# Reshaping a nanobody against a bacterial hydrogenase expression/formation protein

Our starting design was a 119-residue nanobody, modelled against a largely helical patch of a bacterial hydrogenase expression/formation protein.

Target sequence: MMANRKRKKALVLGIGNILLRDEGLGVRAIEYFEGHFSFGPDVVCLDGGTSGLGLLSYIEDYSHIIIVDAVAANGAPGKIFRIPGEEVQKWPALKPSTAHQIGLRDLLAIAKFQGLSPELMIIGVIPKDISVGLKLTPEIKKAVPLAAKAIGEELQKFGFKIEAKKKHA

Starting nanobody: QVQLQESGGGLVQAGGSLRLSCAASGSPVADLVMGWYRQAPGKLRELVAAILISGFTYYADSVKGRFTISRDNAKNTVYLQMNSLKAEDTAVYYCNALRLGSSGSERYWGQGTQVTVSS

Predicted structure:
């Protein structure tokens, strides 16, 4: 008989709009991660797109969460930051909420207000070009594999088994 | 130290309206995540509505379209307007504030105000 408490599970959540070039890098990074790394059923990757408040129910179901998103910070395009969840409120580069779309900072504030306390890491990447288009800039194309490696490293720090695949698919 | 005082509860017929108030002291309400929880006898306390520092509002599905949370910074007060009340809304309503901080968060509760919806 299973215990009443949730098992240790991780969500890898890619955020962004792939129709806006580098703004979709979070989704591209989780696609790359899934294609180049092996992991057990206790790790779930999700294309969060622009789903907003709908993501809250997924946050409820996982003990560990990695979010990959574009951030506007000082540095060269493609630079990668690792932002622990407890530091999110002081991180100015996260997108603000609008009337029609909740920003990540406010989404996490609502989750915390509800009493949710997953272990959280944000992998942020500085984009170069977020105009309409499907192609990543060369800088972000190079950064995507590095962001995927960071996903694997952070999952390993959380205690999940992650191995790189020997042949790229 | 943040202190919260609820008011506006009472007895109301189904279909009626009430407005709850939560007066805060010790911090501007604009610097806090503010919200309302409710607890019916024998049930777990549940989030009803929240207003974030940014002004973004959140509602539980069970109250969307019927309840409205608002903030008056000049009076340092948060309101919950409750319309089209149902028997299922009967509960003690608690104001709650969360101060977000770099070293941790602090949560404050009011003492609660009873809302009873009769048929």
């Amino acid at each position: 008989m299973m215990a009443n408490r949730k098992r240790k599970k991780a969500l890898v959540l890619g955020i962004g709009n792939i129709l806006l070039r580098d703004e979709g890098l979070g989704v591209r990074a989780i696609e790359y991660f899934e294609g180049h790394f092996s992991f057990g059923p206790d790790v779930v990757c999700l294309d969060g797109g622009t789903s907003g408040l709908g993501l809250l129910s997924y946050i409820e179901d996982y003990s560990h969460i990695i979010i990959v998103d574009a951030v506007a910070a000082n540095g060269a395009p493609g630079k990668i930051f690792r932002i622990p969840g407890e530091e999110v409120q002081k991180w100015p580069a996260l997108k603000p909420s609008t009337a029609h779309q909740i920003g990540l900072r406010d989404l996490l504030a609502i989750a915390k207000f509800q009493g949710l306390s997953p272990e959280l890491m944000i992998i942020g990447v500085i984009p170069k070009d977020i105009s309409v288009g499907l192609k990543l800039t060369p800088e972000i194309k190079k950064a995507v594999p590095l962001a995927a490696k960071a996903i694997g490293e952070e999952l390993q720090k959380f205690g999940f088994k992650i191995e790189a695949k020997k042949k790229h698919a | 130290q943040v202190q919260l005082q609820e008011s506006g509860g009472g007895l109301v017929q189904a279909g009626g309206s009430l407005r709850l108030s939560c007066a805060a002291s010790g911090s501007p309400v604009a610097d806090l995540v503010m919200g309302w929880y409710r607890q019916a006898p024998g049930k777990l306390r549940e989030l009803v509505a929240a207003i974030l520092i940014s002004g973004f509002t959140y509602y539980a599905d069970s109250v969307k379209g019927r309840f409205t949370i608002s903030r008056d910074n000049a009076k340092n007060t948060v309101y919950l307007q409750m319309n089209s009340l149902k028997a299922e809304d009967t509960a003690v309503y608690y104001c709650n504030a969360l101060r977000l901080g770099s070293s941790g968060s602090e949560r404050y509760w009011g003492q609660g105000t009873q809302v009873t919806v009769s048929s």

Numbering runs sequentially along each chain, with no antibody scheme. The binder's Val33, Tyr37, Leu47, Ala50, Asn96 and Leu98 gathered around the target's Phe113. CDR2 covered target Asp106 and Ile110, while CDR3 reached target Gln89 and Lys112. However plausible they look, all the structures and binding effects here were computed, not measured.

## Pro28Asn/Ser103Gly

For Pro28Asn/Ser103Gly, the model predicted improved binding, and we carried both replacements forward. Neither position, one in CDR1 and the other in CDR3, touched the target consistently before or after, so the contacts did not explain the gain.

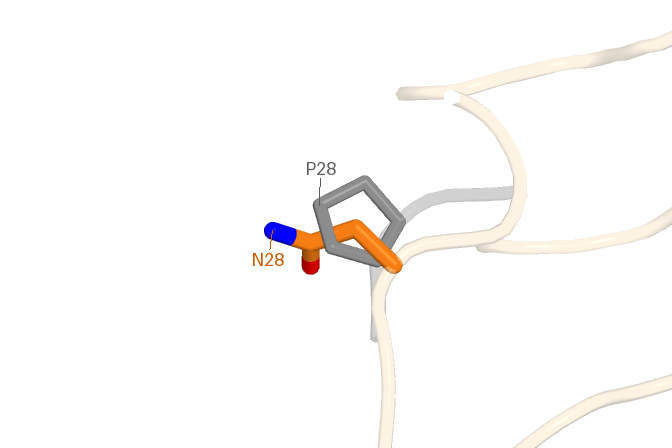
Pro28Asn, with the old side chain gray and the new orange; target residues, blue in close-ups, are too distant to appear. Dashes in these pictures mark polar contacts in a single prediction; a bond that most other predictions lack is treated as absent in the text.

## Gly101Ile/Ser105Val

With Gly101Ile/Ser105Val, predicted affinity was severely compromised. In CDR3, Gly101 had lacked a steady partner, while Ser105 had hydrogen-bonded to target Lys112. Valine has no hydroxyl to offer a lysine, but the variant could not be placed reliably, leaving the cause open.

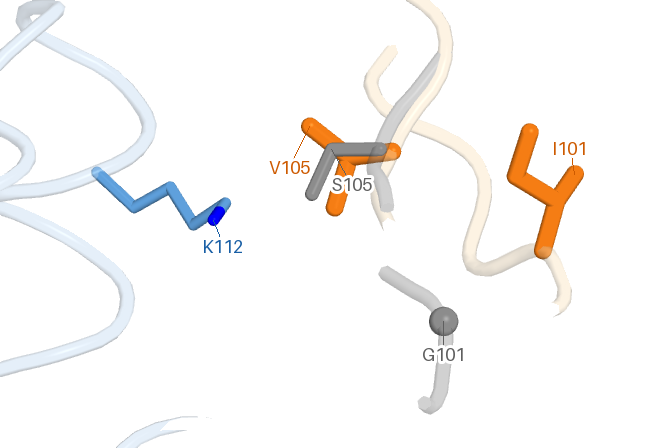
Gly101Ile/Ser105Val laid onto the earlier pose, with target Lys112.

## Leu100Phe/Arg107Gln

The Leu100Phe/Arg107Gln variant's modelled affinity sank far below that of the best design so far. Leu100 had rested against target Gln89 and Lys112, and Arg107 had hydrogen-bonded to the target backbone at Lys112 and Phe113. No dependable pose emerged, though the shorter, neutral glutamine may have failed to reach that backbone.

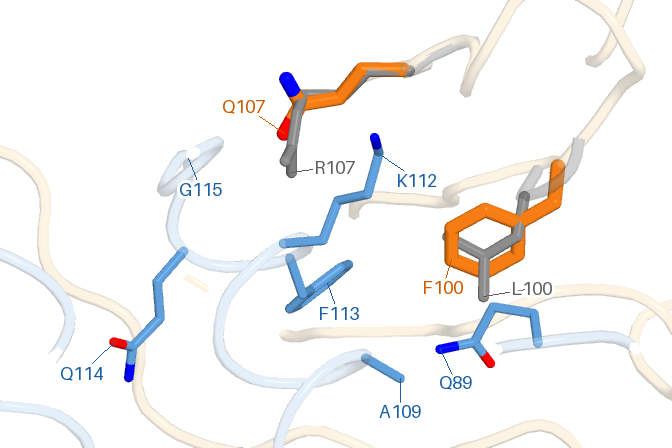
Leu100Phe/Arg107Gln laid onto the earlier pose, with target Gln89, Lys112 and Phe113.

## Ala50Ile/Leu100Phe

The prediction for Ala50Ile/Leu100Phe was stronger binding, making this the best design so far. In CDR2, Ala50 had touched only target Phe113; isoleucine reached Ile110 too, plausibly filling a hydrophobic gap. Phe100 kept leucine's partners. The pair won despite losing the hydrogen bonds from Tyr58 to target Gln114 and from Ser105 to target Lys112.

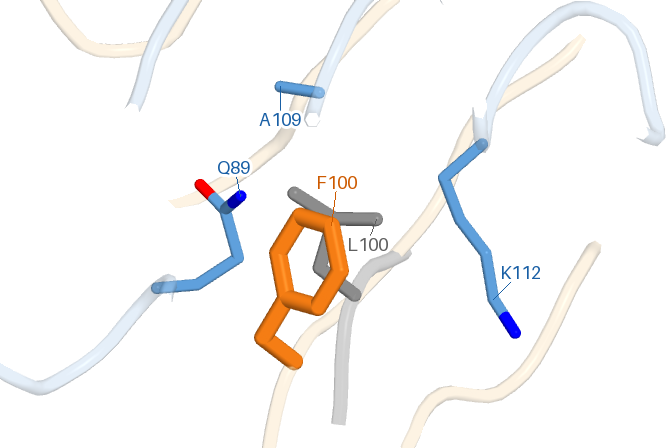
Leu100Phe with target Gln89, Ala109 and Lys112.

## Gly35Ser/Ser102Gly

Gly35Ser/Ser102Gly left computed affinity badly weakened. Gly35 in CDR1 had just grazed target Phe113, as Ser102 in CDR3 had target Lys90. Perhaps even a small side chain at position 35 crowded the phenyl ring, but we had no trustworthy pose to check.

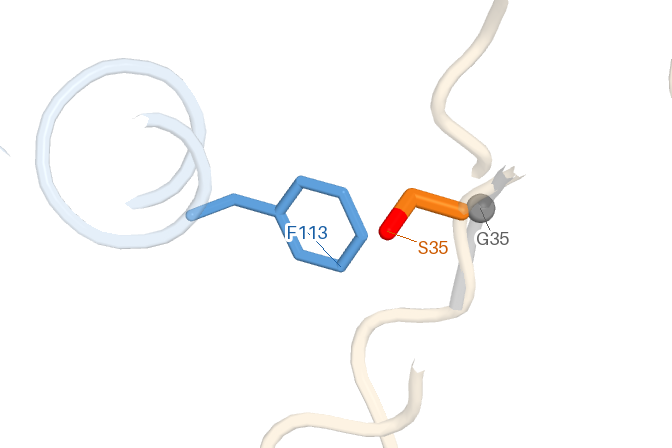
Gly35Ser laid onto the earlier pose, with target Phe113.

## Leu52His/Phe56Val

The expected affinity of Leu52His/Phe56Val fell far short of the best design so far. Leu52 had lain against target Asp106 and Ile110, and Phe56 against target Ile102 and Ile110. The variant found no convincing placement; polar histidine and small valine presumably covered those isoleucines poorly.

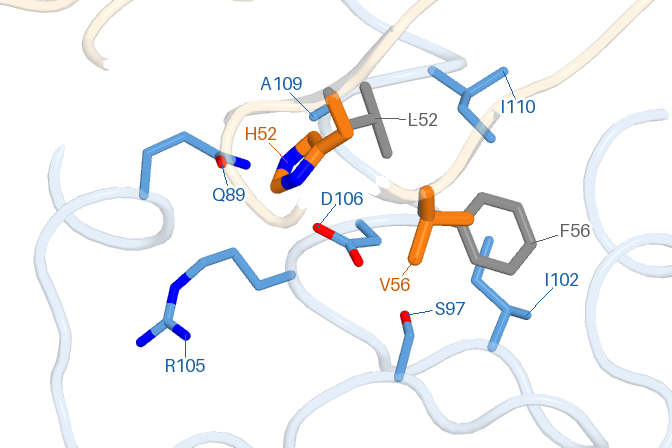
Leu52His/Phe56Val laid onto the earlier pose, with target Ile102, Asp106 and Ile110.

## Gly101Ile/Ser105Asp

For Gly101Ile/Ser105Asp, the model returned improved binding, and both replacements joined the best design so far. Ser105 had been only brushing target Lys112; aspartate packed against it and formed a salt bridge. Ile101 lightly touched target Lys90, and Phe100 shifted from target Lys112 to Ala109. Recall that Gly101Ile had fared badly beside Val105. That suggested the charge pairing mattered, although the background had also changed.

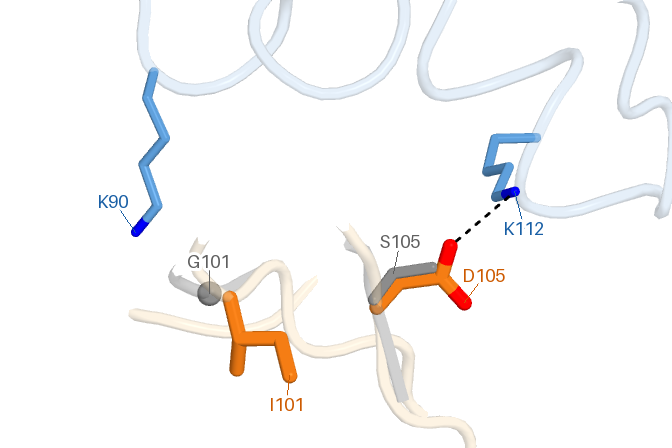
Gly101Ile/Ser105Asp with target Lys90 and Lys112.

## Val33His/Ile50Ala

Predicted affinity was compromised in Val33His/Ile50Ala. In CDR1, histidine kept valine's contact with target Phe113 and added Ala109, but returning to Ala50 gave up target Ile110. Binder Arg107 also lost its bond to the Phe113 backbone. Either replacement could have loosened the fit around that ring.

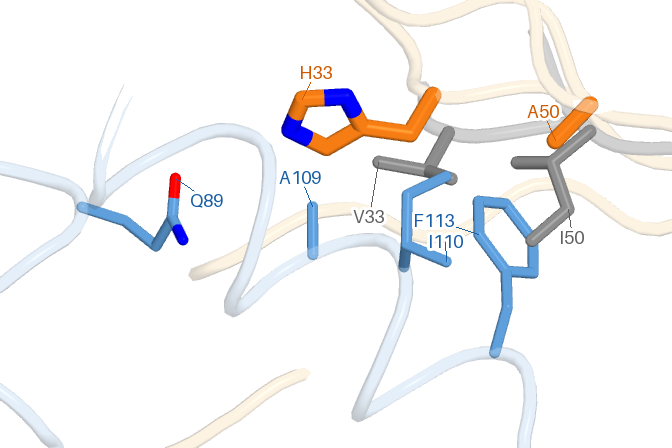
Val33His/Ile50Ala with target Ala109, Ile110 and Phe113.

## Tyr58Met/Gly104Ala

With Tyr58Met/Gly104Ala, modelled affinity dropped below the best design so far. Tyr58 in CDR2 had spanned target Leu53, Leu56 and Ile110. Methionine missed Leu56, suggesting that a broad ring suited this patch better. Ala104, meanwhile, lost glycine's faint contact with target Glu86.

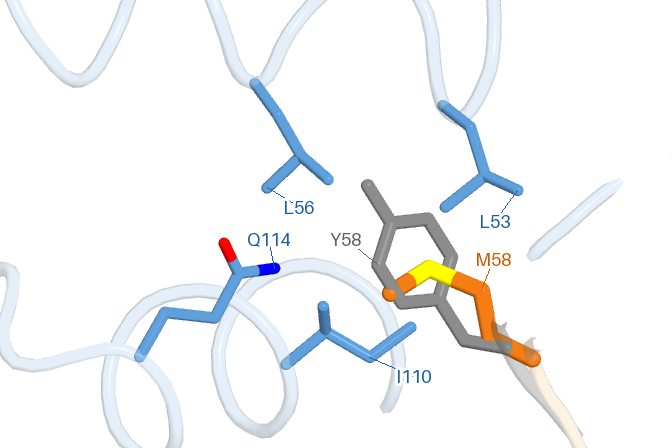
Tyr58Met with target Leu53, Leu56 and Ile110.

## Val33Asn/Phe56Tyr

The model gave Val33Asn/Phe56Tyr impaired binding. Asn33 still met target Phe113, but brought a polar amide to a nonpolar ring. Tyr56 traded target Ser97 for Leu53, while its neighbour Tyr58 let go of target Leu56 and Ile110. Tyr58 regained its hydrogen bond to target Gln114, apparently too little compensation.

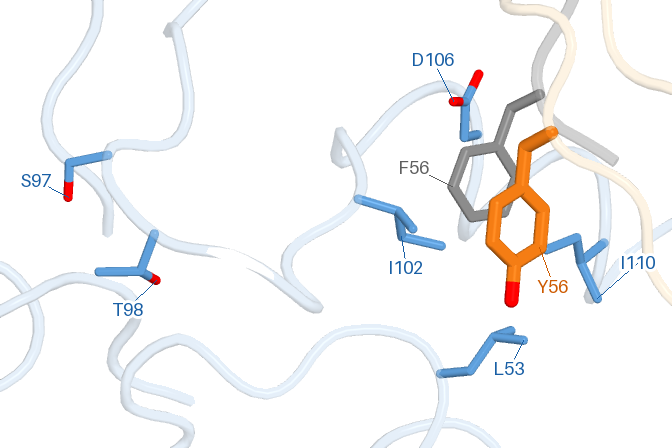
Phe56Tyr with target Leu53, Ser97, Ile102 and Ile110.

## Phe100Pro/Gly103Asp

Computed affinity for Phe100Pro/Gly103Asp was sharply reduced. Phe100 had leaned on target Gln89 and Ala109, and Gly103 had skimmed target Glu86 and Glu87. Neither new residue held a contact. Proline may have distorted CDR3, and the glutamates may have repelled aspartate.

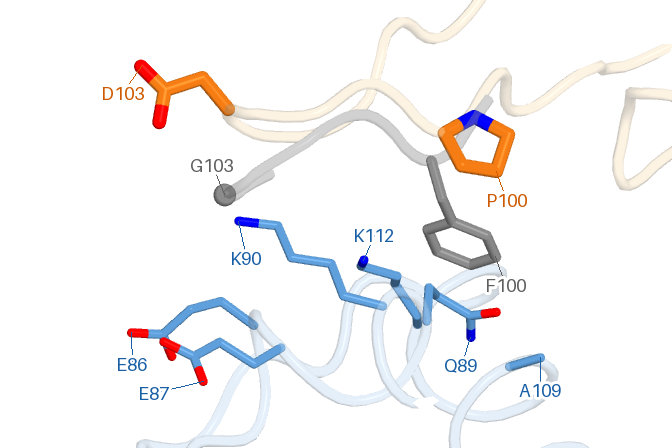
Phe100Pro/Gly103Asp with target Glu86, Glu87, Gln89 and Ala109.

## Phe56Leu/Gly103Tyr

Phe56Leu/Gly103Tyr landed far beneath the best design so far in predicted affinity. Phe56 had bridged target Ser97, Ile102 and Ile110, whereas the smaller leucine held only Ile102. Tyr103 found no steady partner, and may have cost the loop glycine's flexibility.

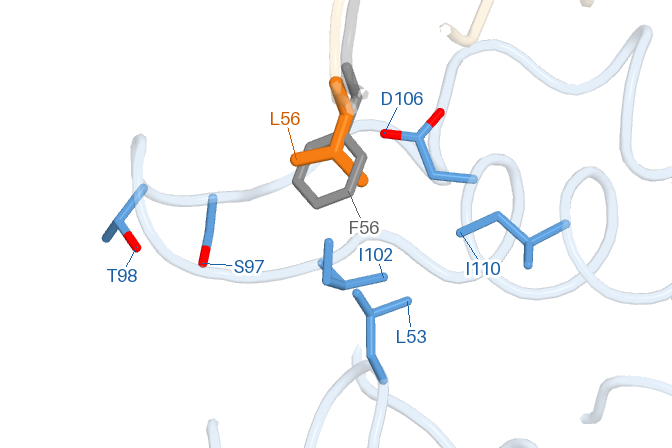
Phe56Leu with target Ser97, Ile102 and Ile110.

## Val33Ala/Leu98Asp

For Val33Ala/Leu98Asp, the prediction was much weaker binding. Leu98 in CDR3 had packed against target Lys112 and Phe113. Aspartate formed a salt bridge with the lysine, and both new residues still touched the ring, but Arg107 lost its bond to the Lys112 backbone. The bridge probably could not repay the loss of hydrophobic bulk and the cost of putting a charge beside Phe113.

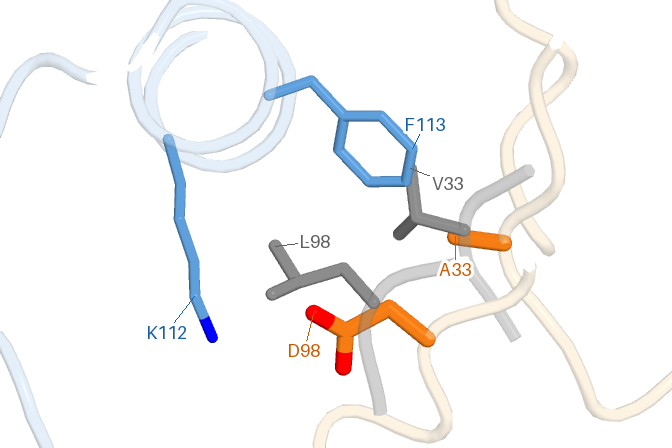
Val33Ala/Leu98Asp with target Lys112 and Phe113.

## Phe100Tyr/Gly104Leu

Phe100Tyr/Gly104Leu had diminished modelled affinity. Tyrosine kept target Gln89 but exchanged Ala109 for Lys112, and Leu104 lost glycine's slight touch on target Glu86. Arg107 also stopped packing against target Phe113, hinting that CDR3 had shifted.

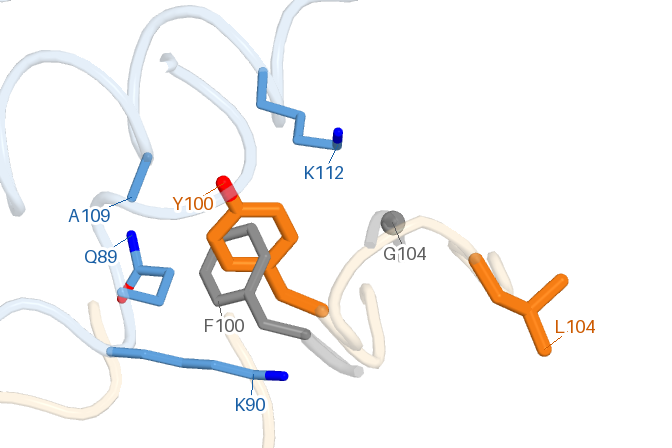
Phe100Tyr/Gly104Leu with target Gln89, Ala109 and Lys112.

## Ile50Phe/Leu52Arg

The expected affinity of Ile50Phe/Leu52Arg plunged relative to the best design so far. Ile50 had contacted target Ile110 and Phe113, and Leu52 target Asp106, Ala109 and Ile110. Arginine could in principle pair with that aspartate, but no reliable pose formed. The larger side chains may simply not have fitted.

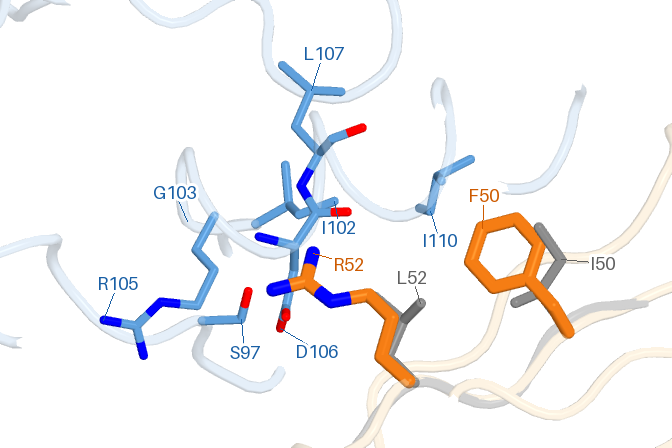
Ile50Phe/Leu52Arg laid onto the earlier pose, with target Arg105, Asp106 and Ile110.

## Gly35Ser/Gly103Asp

For Gly35Ser/Gly103Asp, the model reported greatly impaired binding. Gly35 had lightly touched target Phe113, and Gly103 target Glu86 and Glu87; the variant's placement was uncertain. Each replacement had already appeared in a heavy loss, so crowding and charge repulsion both remained plausible.

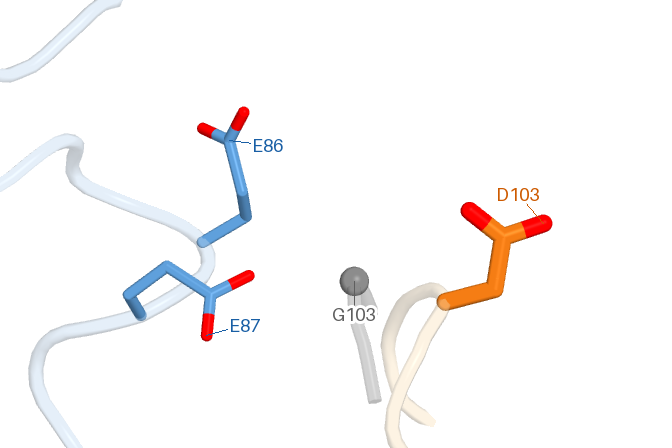
Gly103Asp laid onto the earlier pose, with target Glu86 and Glu87.

## Val33Asn/Arg107Gln

With Val33Asn/Arg107Gln, computed affinity was compromised. Asn33 stayed against target Phe113, but Gln107 merely brushed target Lys112, giving up arginine's backbone hydrogen bonds and its packing on Phe113. This fitted a need for arginine's reach, though neither replacement was tested alone.

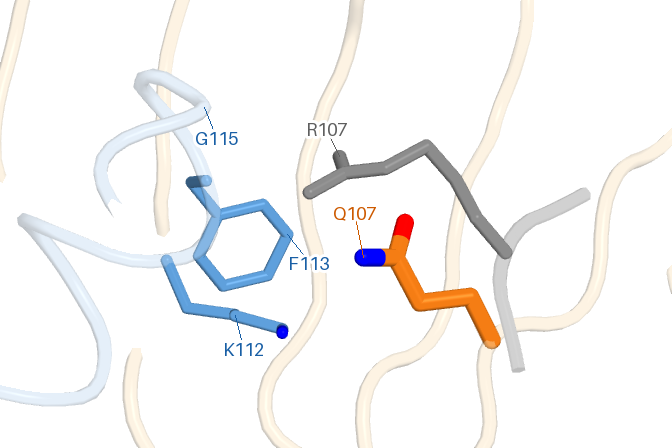
Arg107Gln with target Lys112, Phe113 and Gly115.

## Leu52Ile/Gly103Asn

Leu52Ile/Gly103Asn sank far below the best design so far in predicted affinity. Isoleucine, branching nearer the backbone than leucine, kept target Asp106 but lost Ala109 and Ile110. Asn103 lost glycine's light contact with the target glutamates. Neither change added charge, so shape or loop flexibility was the likelier problem.

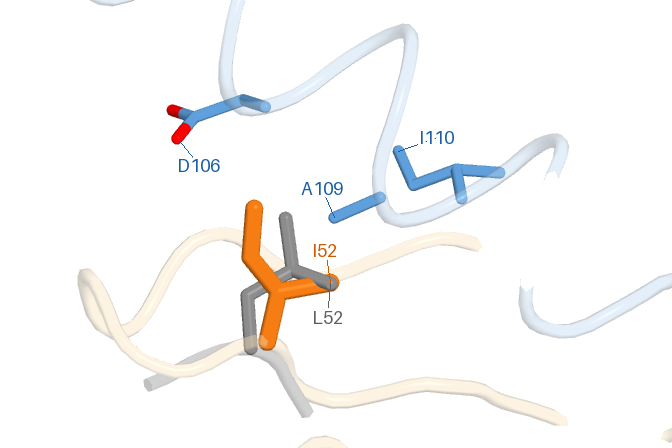
Leu52Ile with target Asp106, Ala109 and Ile110.

## Pro28Asn/Ala50Ile/Leu100Phe/Gly101Ile/Ser103Gly/Ser105Asp

These six replacements made up the best design overall. It had a confidently modelled interface and was predicted to bind far better than our starting nanobody.

Final sequence: QVQLQESGGGLVQAGGSLRLSCAASGSNVADLVMGWYRQAPGKLRELVAIILISGFTYYADSVKGRFTISRDNAKNTVYLQMNSLKAEDTAVYYCNALRFISGGDERYWGQGTQVTVSS

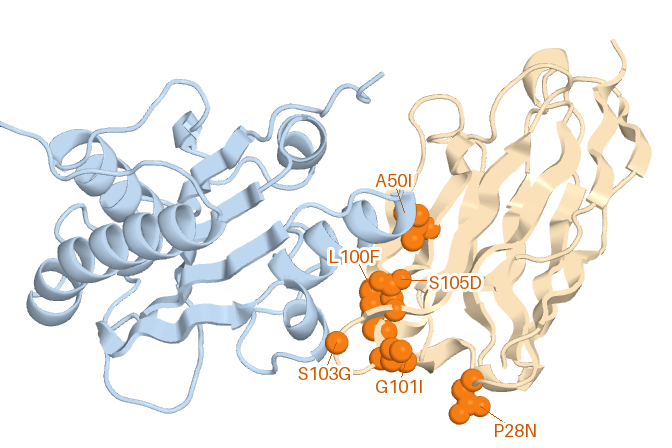
The final complex, with the target pale blue, the binder pale orange and the changed side chains as orange spheres.

So what did this target want? The predictions favored a snug, mostly nonpolar pocket for its Phe113, built from binder Val33, Tyr37, Leu47, Ile50, Asn96 and Leu98, with Gly35 apparently leaving room. Over target Ile110 and its hydrophobic neighbours, they favored Ile50, Leu52 and the rings of Phe56 and Tyr58, with Ser54 hydrogen-bonding to target Asp106. In CDR3, they favored phenylalanine at 100, aspartate at 105 to pair with target Lys112, and arginine at 107 to reach the target backbone.

Because replacements came in pairs, the warnings remain inferences. The predictions argued against polar or charged replacements in the pocket around target Phe113, against giving up the CDR2 rings, and against adding side chains at binder Gly103 or Gly104. Variants that gained a hydrogen bond or salt bridge while disturbing that pocket still came out behind.